# Changing a minibinder against bacterial gluconokinase, one residue at a time

The target is bacterial gluconokinase: MSIHNTAVVIIIMGVSGSGKSTIGKLLSEELSIEFYDGDDFHPKENIEKMKAGHPLNDHDRAGWLAAIHDFGHHQIQNQQSCIIACSALKKSYRDLLRKDMHDQLKIVYLEGDFQTIQTRLAQRKSHFMPTALLQSQFETLEPPQNAIRVDLRLSPEEIVKNIVKQLS

The starting minibinder is: QSEEERRRRIARLLEMLRERLPGIEDEAARFIAEVYVGAPDLEEAKRKIFAGLTPEQARQIEDVFREFERQ

Predicted starting complex, target first:
């Protein structure tokens, strides 16, 4: 299914430090499809809970994922494609996002091992990522089986070209 | 400490981290605040927080911790 013939929702997934926003924005420019940061979809209740120092539970996360899903589904109904950055680390999260969209939801998985991600993060002075936090993300990660997988060791430009080729 | 007091301390430390460390991601700030405030062993908490950070990053966070404790 061509992205020019049928509207699609493209989810850019990966652990923190994988470059979801960078790749999402470059892909947005390449395909002329609007980019959105999934973190902007948190319900007000989640935002207030996080500001008050509370962790989000499974119910809160489900609400967040439902908000992203509802936005993407609405876009499809209006024949508008969109690109959304969302870590989407578990299969159950991706299943919630895909509800009633089937092949119109495309998962792009920015794949890199722990060392690759850690090395990239260490090169950024303002990026504070404790090892334990990155470890917990890799422990949570359930690599997708049905996804456009791209190797983070490639340059951003090569990654985007690879994504576009696989979207055909 | 009571759950309500712990939550207030986490929220204050979160705000301080965001204010003092421009560019810190929300997820990292929350992790640091939760681990620091919730830890029964402060030195173990700091080791967990600082692993993977540069010495300069660790000093920046330590400065925030010192200011946080003065409140």
């Amino acid at each position: 299914m061509s992205i020019h013939n049928t509207a699609v929702v493209i989810i850019i997934m990966g652990v923190s430090g994988s470059g979801k926003s960078t790749i999402g924005k470059l892909l947005s420019e390449e395909l002329s499809i609007e980019f959105y940061d999934g973190d902007d979809f948190h319900p007000k209740e989640n935002i207030e809970k996080m500001k008050a120092g509370h962790p989000l539970n499974d119910h809160d996360r489900a609400g967040w994922l439902a908000a992203i899903h509802d936005f993407g589904h609405h876009q499809i109904q209006n024949q508008q494609s969109c690109i959304i950055a969302c870590s989407a680390l578990k299969k159950s999260y991706r299943d919630l996002l895909r509800k009633d969209m089937h092949d119109q939801l495309k998962i792009v998985y920015l794949e890199g091992d722990f060392q690759t991600i850690q090395t990239r993060l260490a090169q950024r002075k303002s990026h504070f990522m404790p090892t334990a936090l990155l470890q917990s993300q890799f422990e949570t990660l359930e690599p997708p089986q049905n996804a456009i997988r791209v190797d983070l060791r490639l340059s951003p430009e090569e990654i985007v070209k690879n994504i576009v080729k696989q979207l055909s | 400490q009571s759950e309500e007091e712990r939550r207030r301390r986490i929220a204050r430390l979160l705000e301080m981290l965001r204010e003092r460390l421009p560019g810190i991601e929300d997820e990292a700030a929350r992790f640091i605040a939760e681990v620091y405030v919730g830890a029964p062993d402060l030195e173990e908490a700091k080791r967990k927080i600082f692993a993977g950070l540069t010495p300069e990053q660790a000093r920046q966070i330590e400065d925030v911790f010192r200011e946080f404790e003065r409140q």

All structures and effects on binding described here are computed predictions, not measurements.

## A to R at position 51

The first design changes the binder's A51, a loop residue whose backbone hydrogen-bonds to the target's T131. With arginine here, predicted affinity is about the same. The hydrogen bonds persist, probably because they use the binder's main chain, and added packing against T131 brings no clear benefit. The starting design remains the incumbent, the best design so far.

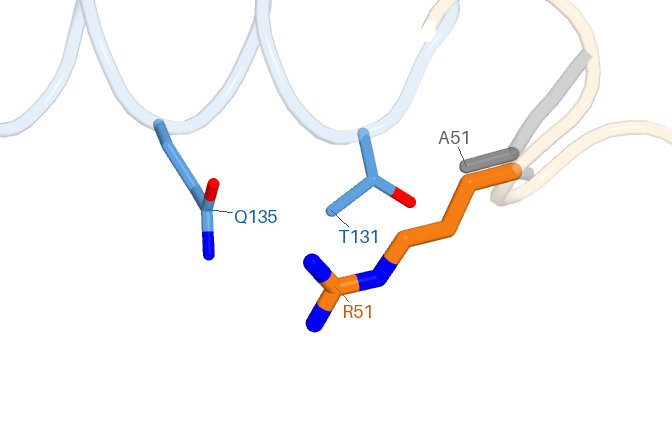
A to R at position 51, with the old side chain in gray, the new one in orange and target residues T131 and Q135 in blue. Only one of the repeated predictions is pictured each time, with dashes for its possible hydrogen bonds; the discussion ignores those that don't recur across predictions.

## E to D at position 25

In a binder loop, E25 hydrogen-bonds to the target's S16 and H127 and rests against that histidine. Shortening it to aspartate leaves the modelled interface about as good as before, so E25 stays. Aspartate keeps the charge but only grazes the target's S16, H127 and M129, which suggests that the lost hydrogen bonds contribute little.

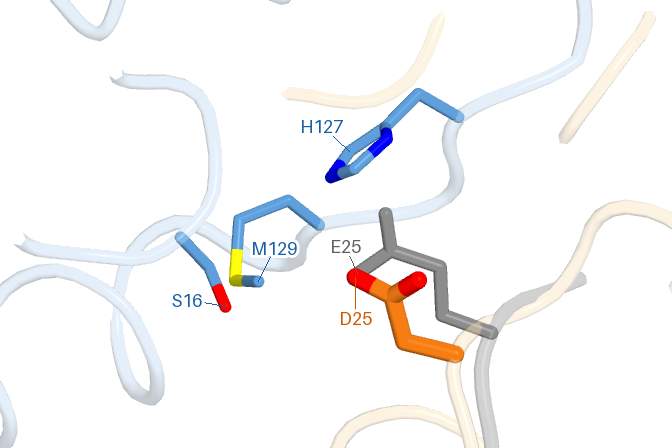
E to D at position 25, with target residues S16, H127 and M129.

## Q to E at position 57

Q57, in the binder's fourth helix, hydrogen-bonds to the target backbone at K125 and H127 and leans on the target's F128. Glutamate is predicted to strengthen binding, and this design becomes the incumbent.

E57 bonds to the backbone of H127 and F128 while staying against F128. A carboxylate is a good acceptor for backbone NH groups, which may suit it to this target loop. Elsewhere, the binder's E27 gains a hydrogen bond to target S16, binder I32 meets target P130, and binder Q60 meets target F128, while binder E25 loses its bond to target H127. The benefit may therefore be spread over several positions.

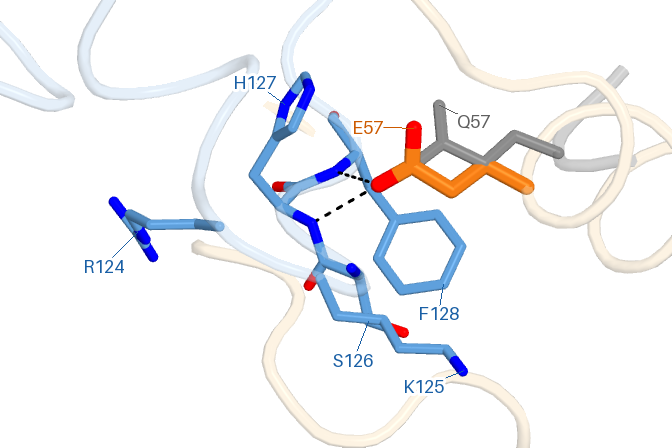
Q to E at position 57, with the target stretch from R124 to F128.

## P to E at position 22

The binder's loop residue P22 only brushes the target's S126 and F128. Replacing it with glutamate has no appreciable effect on predicted binding, and the incumbent stands. E22 is just as peripheral, so neither the rigid ring nor the charge seems to matter much here.

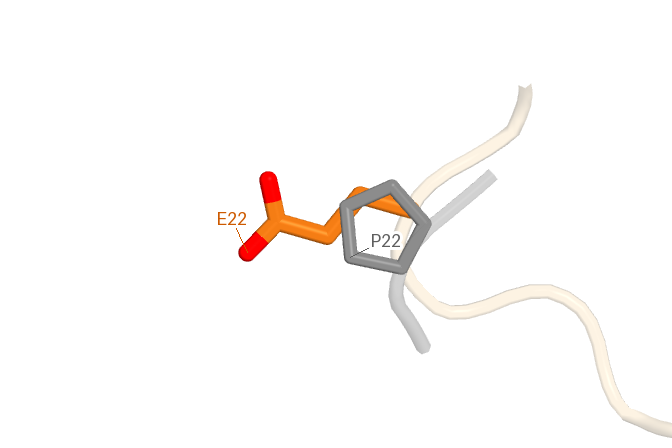
P to E at position 22, with no target residue near enough to be drawn.

## R to K at position 8

R8, in the binder's first helix, makes no lasting contact with the target. Predicted affinity holds steady with lysine, and the change is not kept. K8 also fails to engage the target, so this exchange of positive side chains probably leaves the interface undisturbed.

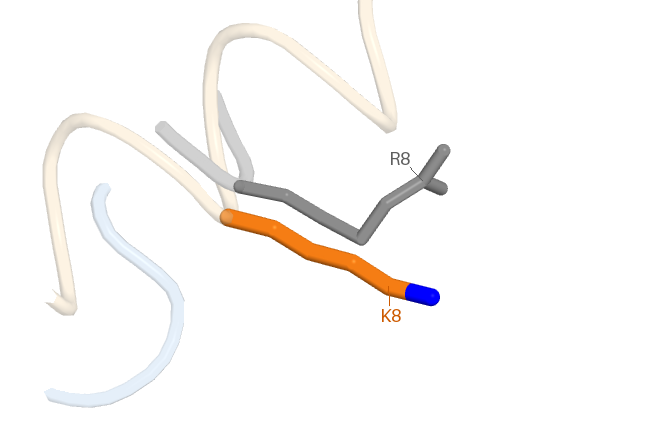
R to K at position 8, with no target residue within drawing range.

## R to F at position 30

From the binder's second helix, R30 lies against the target's M50. The modelled interface improves with phenylalanine, and the new incumbent carries both F30 and E57.

F30 keeps the contact with M50 and extends across the target's G53, H54 and P55. Methionine, a histidine ring, proline and the open backbone of glycine offer surfaces that plausibly suit a flat, nonpolar ring better than a flexible, charged chain. The gain comes even though the binder's E27 gives up its hydrogen bond to target S16.

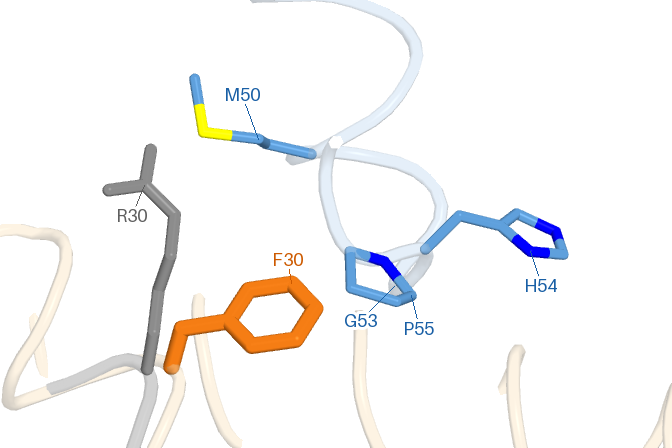
R to F at position 30, with target residues M50, G53, H54 and P55.

## F to D at position 31

Next along the binder's helix, F31 nestles against the target's P130, A132 and L133. Aspartate is predicted to weaken binding greatly, so F31 is retained.

D31 touches only L133. Other contacts vanish too: binder F30 leaves target M50, binder K48 leaves target A132, and binder L53 leaves target P130. A short, charged side chain probably cannot cover this nonpolar patch and is costly to remove from water, and the surrounding packing appears to loosen with it.

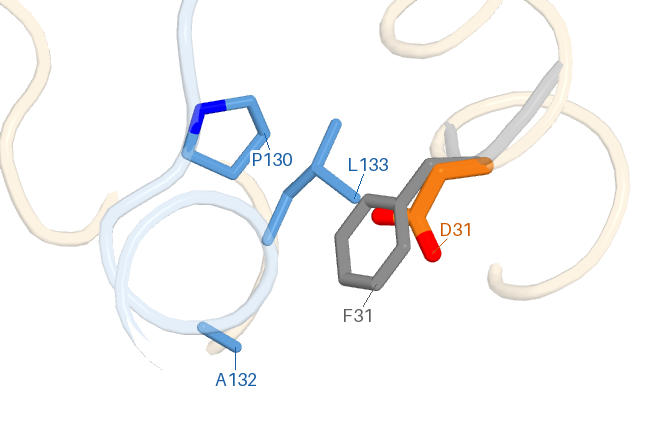
F to D at position 31, with target residues P130, A132 and L133.

## P to E at position 22, alongside F30

The binder's P22 still only skims the target's S126 and F128 when glutamate is tried again, now with F30 present. Predicted binding is once more essentially unchanged, and proline stays. E22 makes the same faint contacts, consistent with a position at the edge of the interface.

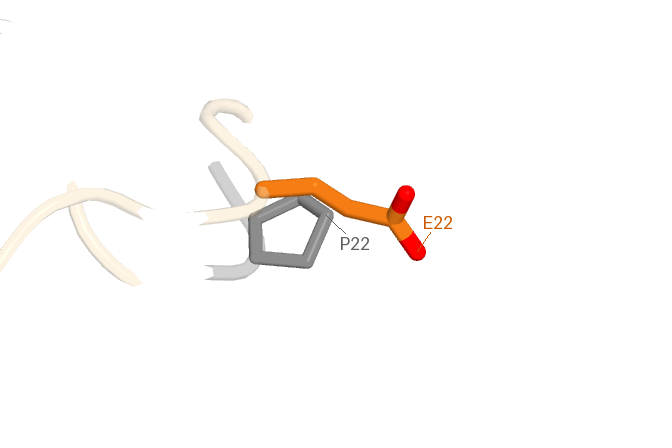
P to E at position 22, where no target residue lies close enough to appear.

## E to F at position 27

E27, in the binder's second helix, sits against the target's L133 and hydrogen-bonds to its Q137. Predicted affinity is lower with phenylalanine, and the change is dropped.

F27 touches more of the target, namely S16, M129, L133 and Q137, but its ring cannot form the hydrogen bond. This partly polar site may need a polar partner more than extra bulk. Touching more residues does not by itself make a better design.

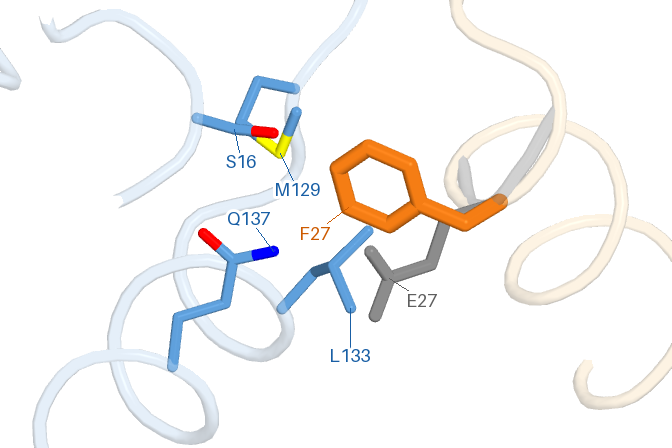
E to F at position 27, with target residues S16, M129, L133 and Q137.

## K to R at position 48

In the binder's third helix, K48 contacts the target's A132. Arginine is predicted neither to stabilize nor to destabilize the complex appreciably, so lysine remains. R48 leaves A132 and only grazes the target's P130, while binder F30 slips off target M50. Neither lost contact seems essential.

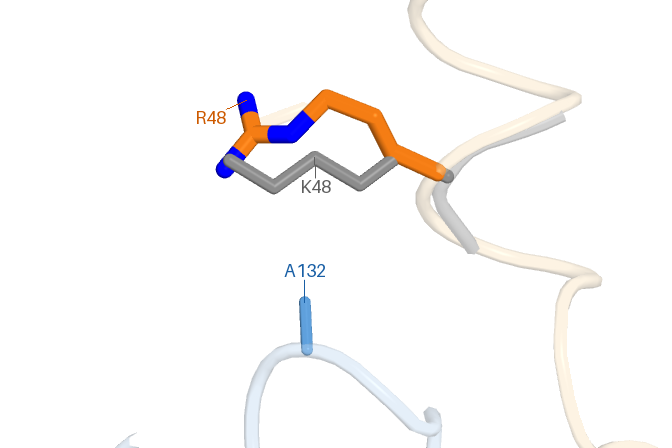
K to R at position 48, with target residue A132.

## I to A at position 32

The binder's I32, in the second helix, rests on the target's P130. Trimming it to alanine is predicted to diminish binding, and the incumbent keeps isoleucine. A32 has no persistent contact with the target. Its methyl group is probably too short to reach the proline ring, so a useful piece of hydrophobic packing is lost.

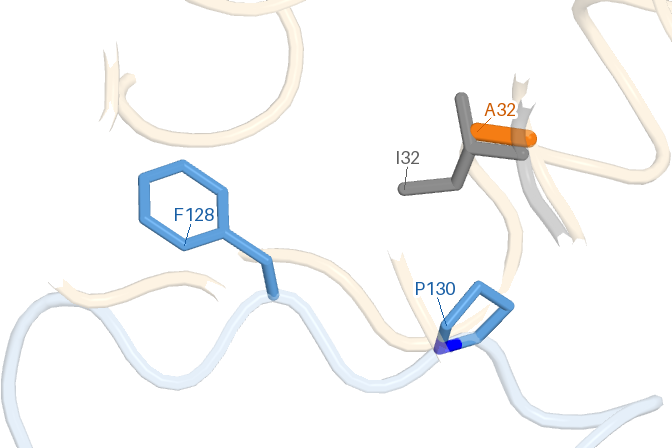
I to A at position 32, with target residues F128 and P130.

## R to H at position 7

R7, in the binder's first helix, hydrogen-bonds to the backbone of target G53 and lies along target H54. With histidine, predicted affinity is comparable, and R7 stays. H7 preserves both interactions and adds a hydrogen bond to H54. That bond may yield little because polar groups give up bonds to water in order to pair.

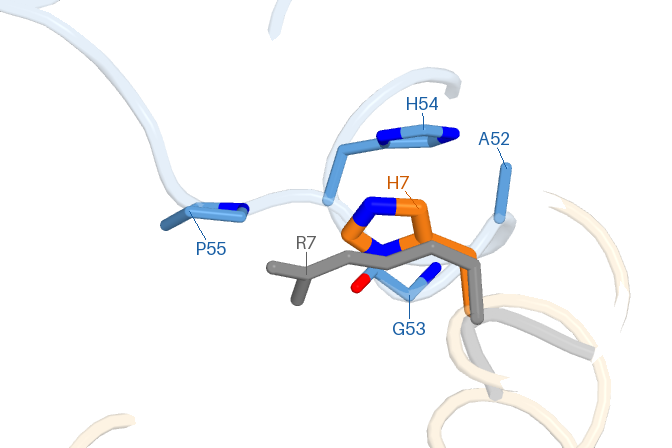
R to H at position 7, with target residues A52, G53, H54 and P55.

## T to I at position 54

T54 sits in a binder loop without a stable partner on the target. Changing it to isoleucine makes little difference to predicted binding, and the incumbent is unchanged. I54 does reach the target's A122, but this contact lies outside the main site and is perhaps too small to matter.

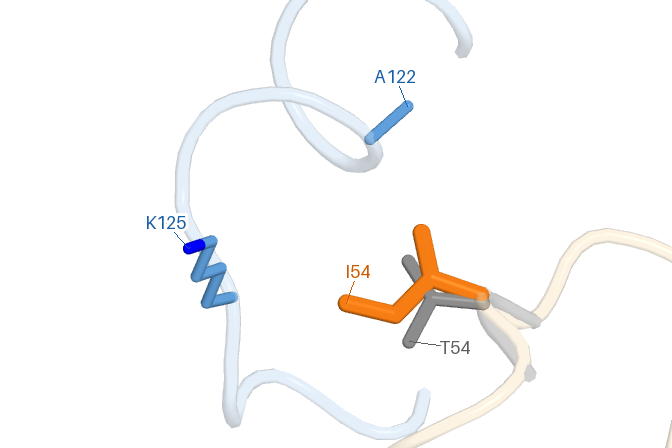
T to I at position 54, with target residues A122 and K125.

## L to F at position 14

From the binder's first helix, L14 just reaches the target's M50. The modelled interface fares about equally with phenylalanine, so leucine is kept. The larger ring makes fuller contact with M50, and the contacts do not explain why this brings no gain.

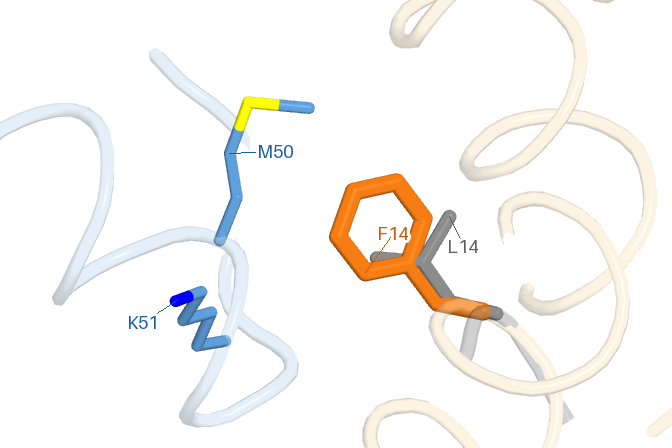
L to F at position 14, with target residues M50 and K51.

## L to D at position 21

L21, in a binder loop, is one of several nonpolar side chains around the target's F128. Aspartate is predicted to destabilize the complex severely, and the change is discarded.

D21 hydrogen-bonds to the target's H127 and to the backbone of F128, and lies against both. Binder R20 also meets F128, and binder D26 meets target M50. However, binder L53 loses the target's F128 and P130, and binder K48 loses target A132. The likely reading is that a charge disrupts the hydrophobic cluster around F128, at a cost the new hydrogen bonds cannot repay.

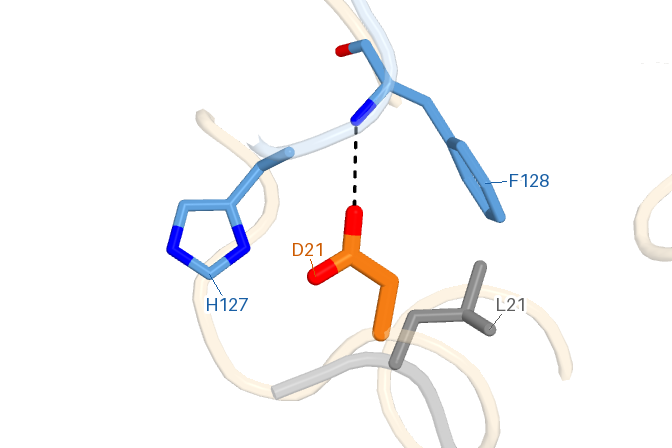
L to D at position 21, with target residues H127 and F128.

## I to V at position 10

I10, in the binder's first helix, presses against the target's G53. Predicted affinity stays level with valine, and the change is not carried forward. V10 still reaches G53, which may be all this position needs to do, although binder F30 loses its contact with target M50.

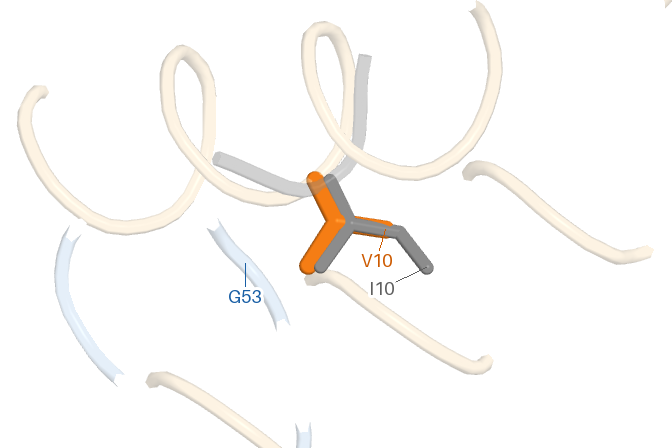
I to V at position 10, with target residue G53.

## The design with Q to E at position 57 and R to F at position 30

The best design overall is: QSEEERRRRIARLLEMLRERLPGIEDEAAFFIAEVYVGAPDLEEAKRKIFAGLTPEEARQIEDVFREFERQ

Together, its two changes are predicted to strengthen binding greatly over the starting design, and its interface is modelled with confidence.

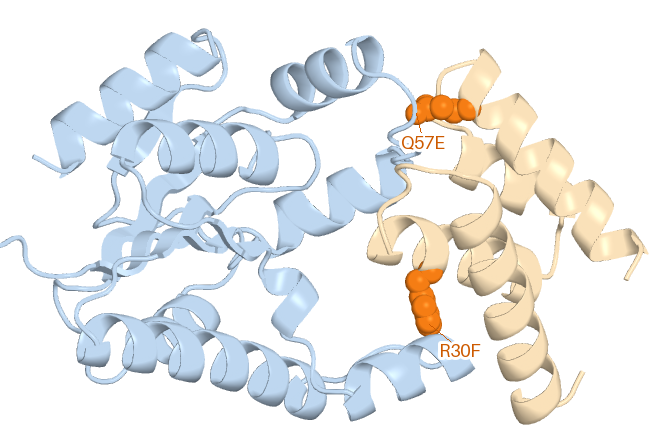
The whole final complex, with the target in pale blue, the binder in pale orange and the changed side chains F30 and E57 as orange spheres.

## What this target wants from a binder

The predictions favor nonpolar cover for the target stretch from F128 to L133. The binder's L21, I24, L53 and I61 surround F128, while its F31 and I32 meet P130, with F31 also covering A132 and L133. The evidence for sizeable hydrophobic side chains is direct at binder positions 21, 31 and 32, and rests on contacts alone at the others. A second target patch, M50 with G53 to P55, favors an aromatic ring over arginine at binder position 30.

Among polar contacts, the predictions favor glutamate at binder position 57, facing the target backbone at H127 and F128, and at position 27, facing target Q137. The changes tried at binder positions 7, 8, 10, 14, 22, 25, 48, 51 and 54 are tolerated without clear gain.

The predictions argue most strongly against aspartate at positions 21 and 31, and also against alanine at 32 and phenylalanine at 27. Placement appears decisive: an acid helps where it meets the target's backbone without displacing a hydrophobic anchor, and a ring helps where it spreads over a largely nonpolar patch.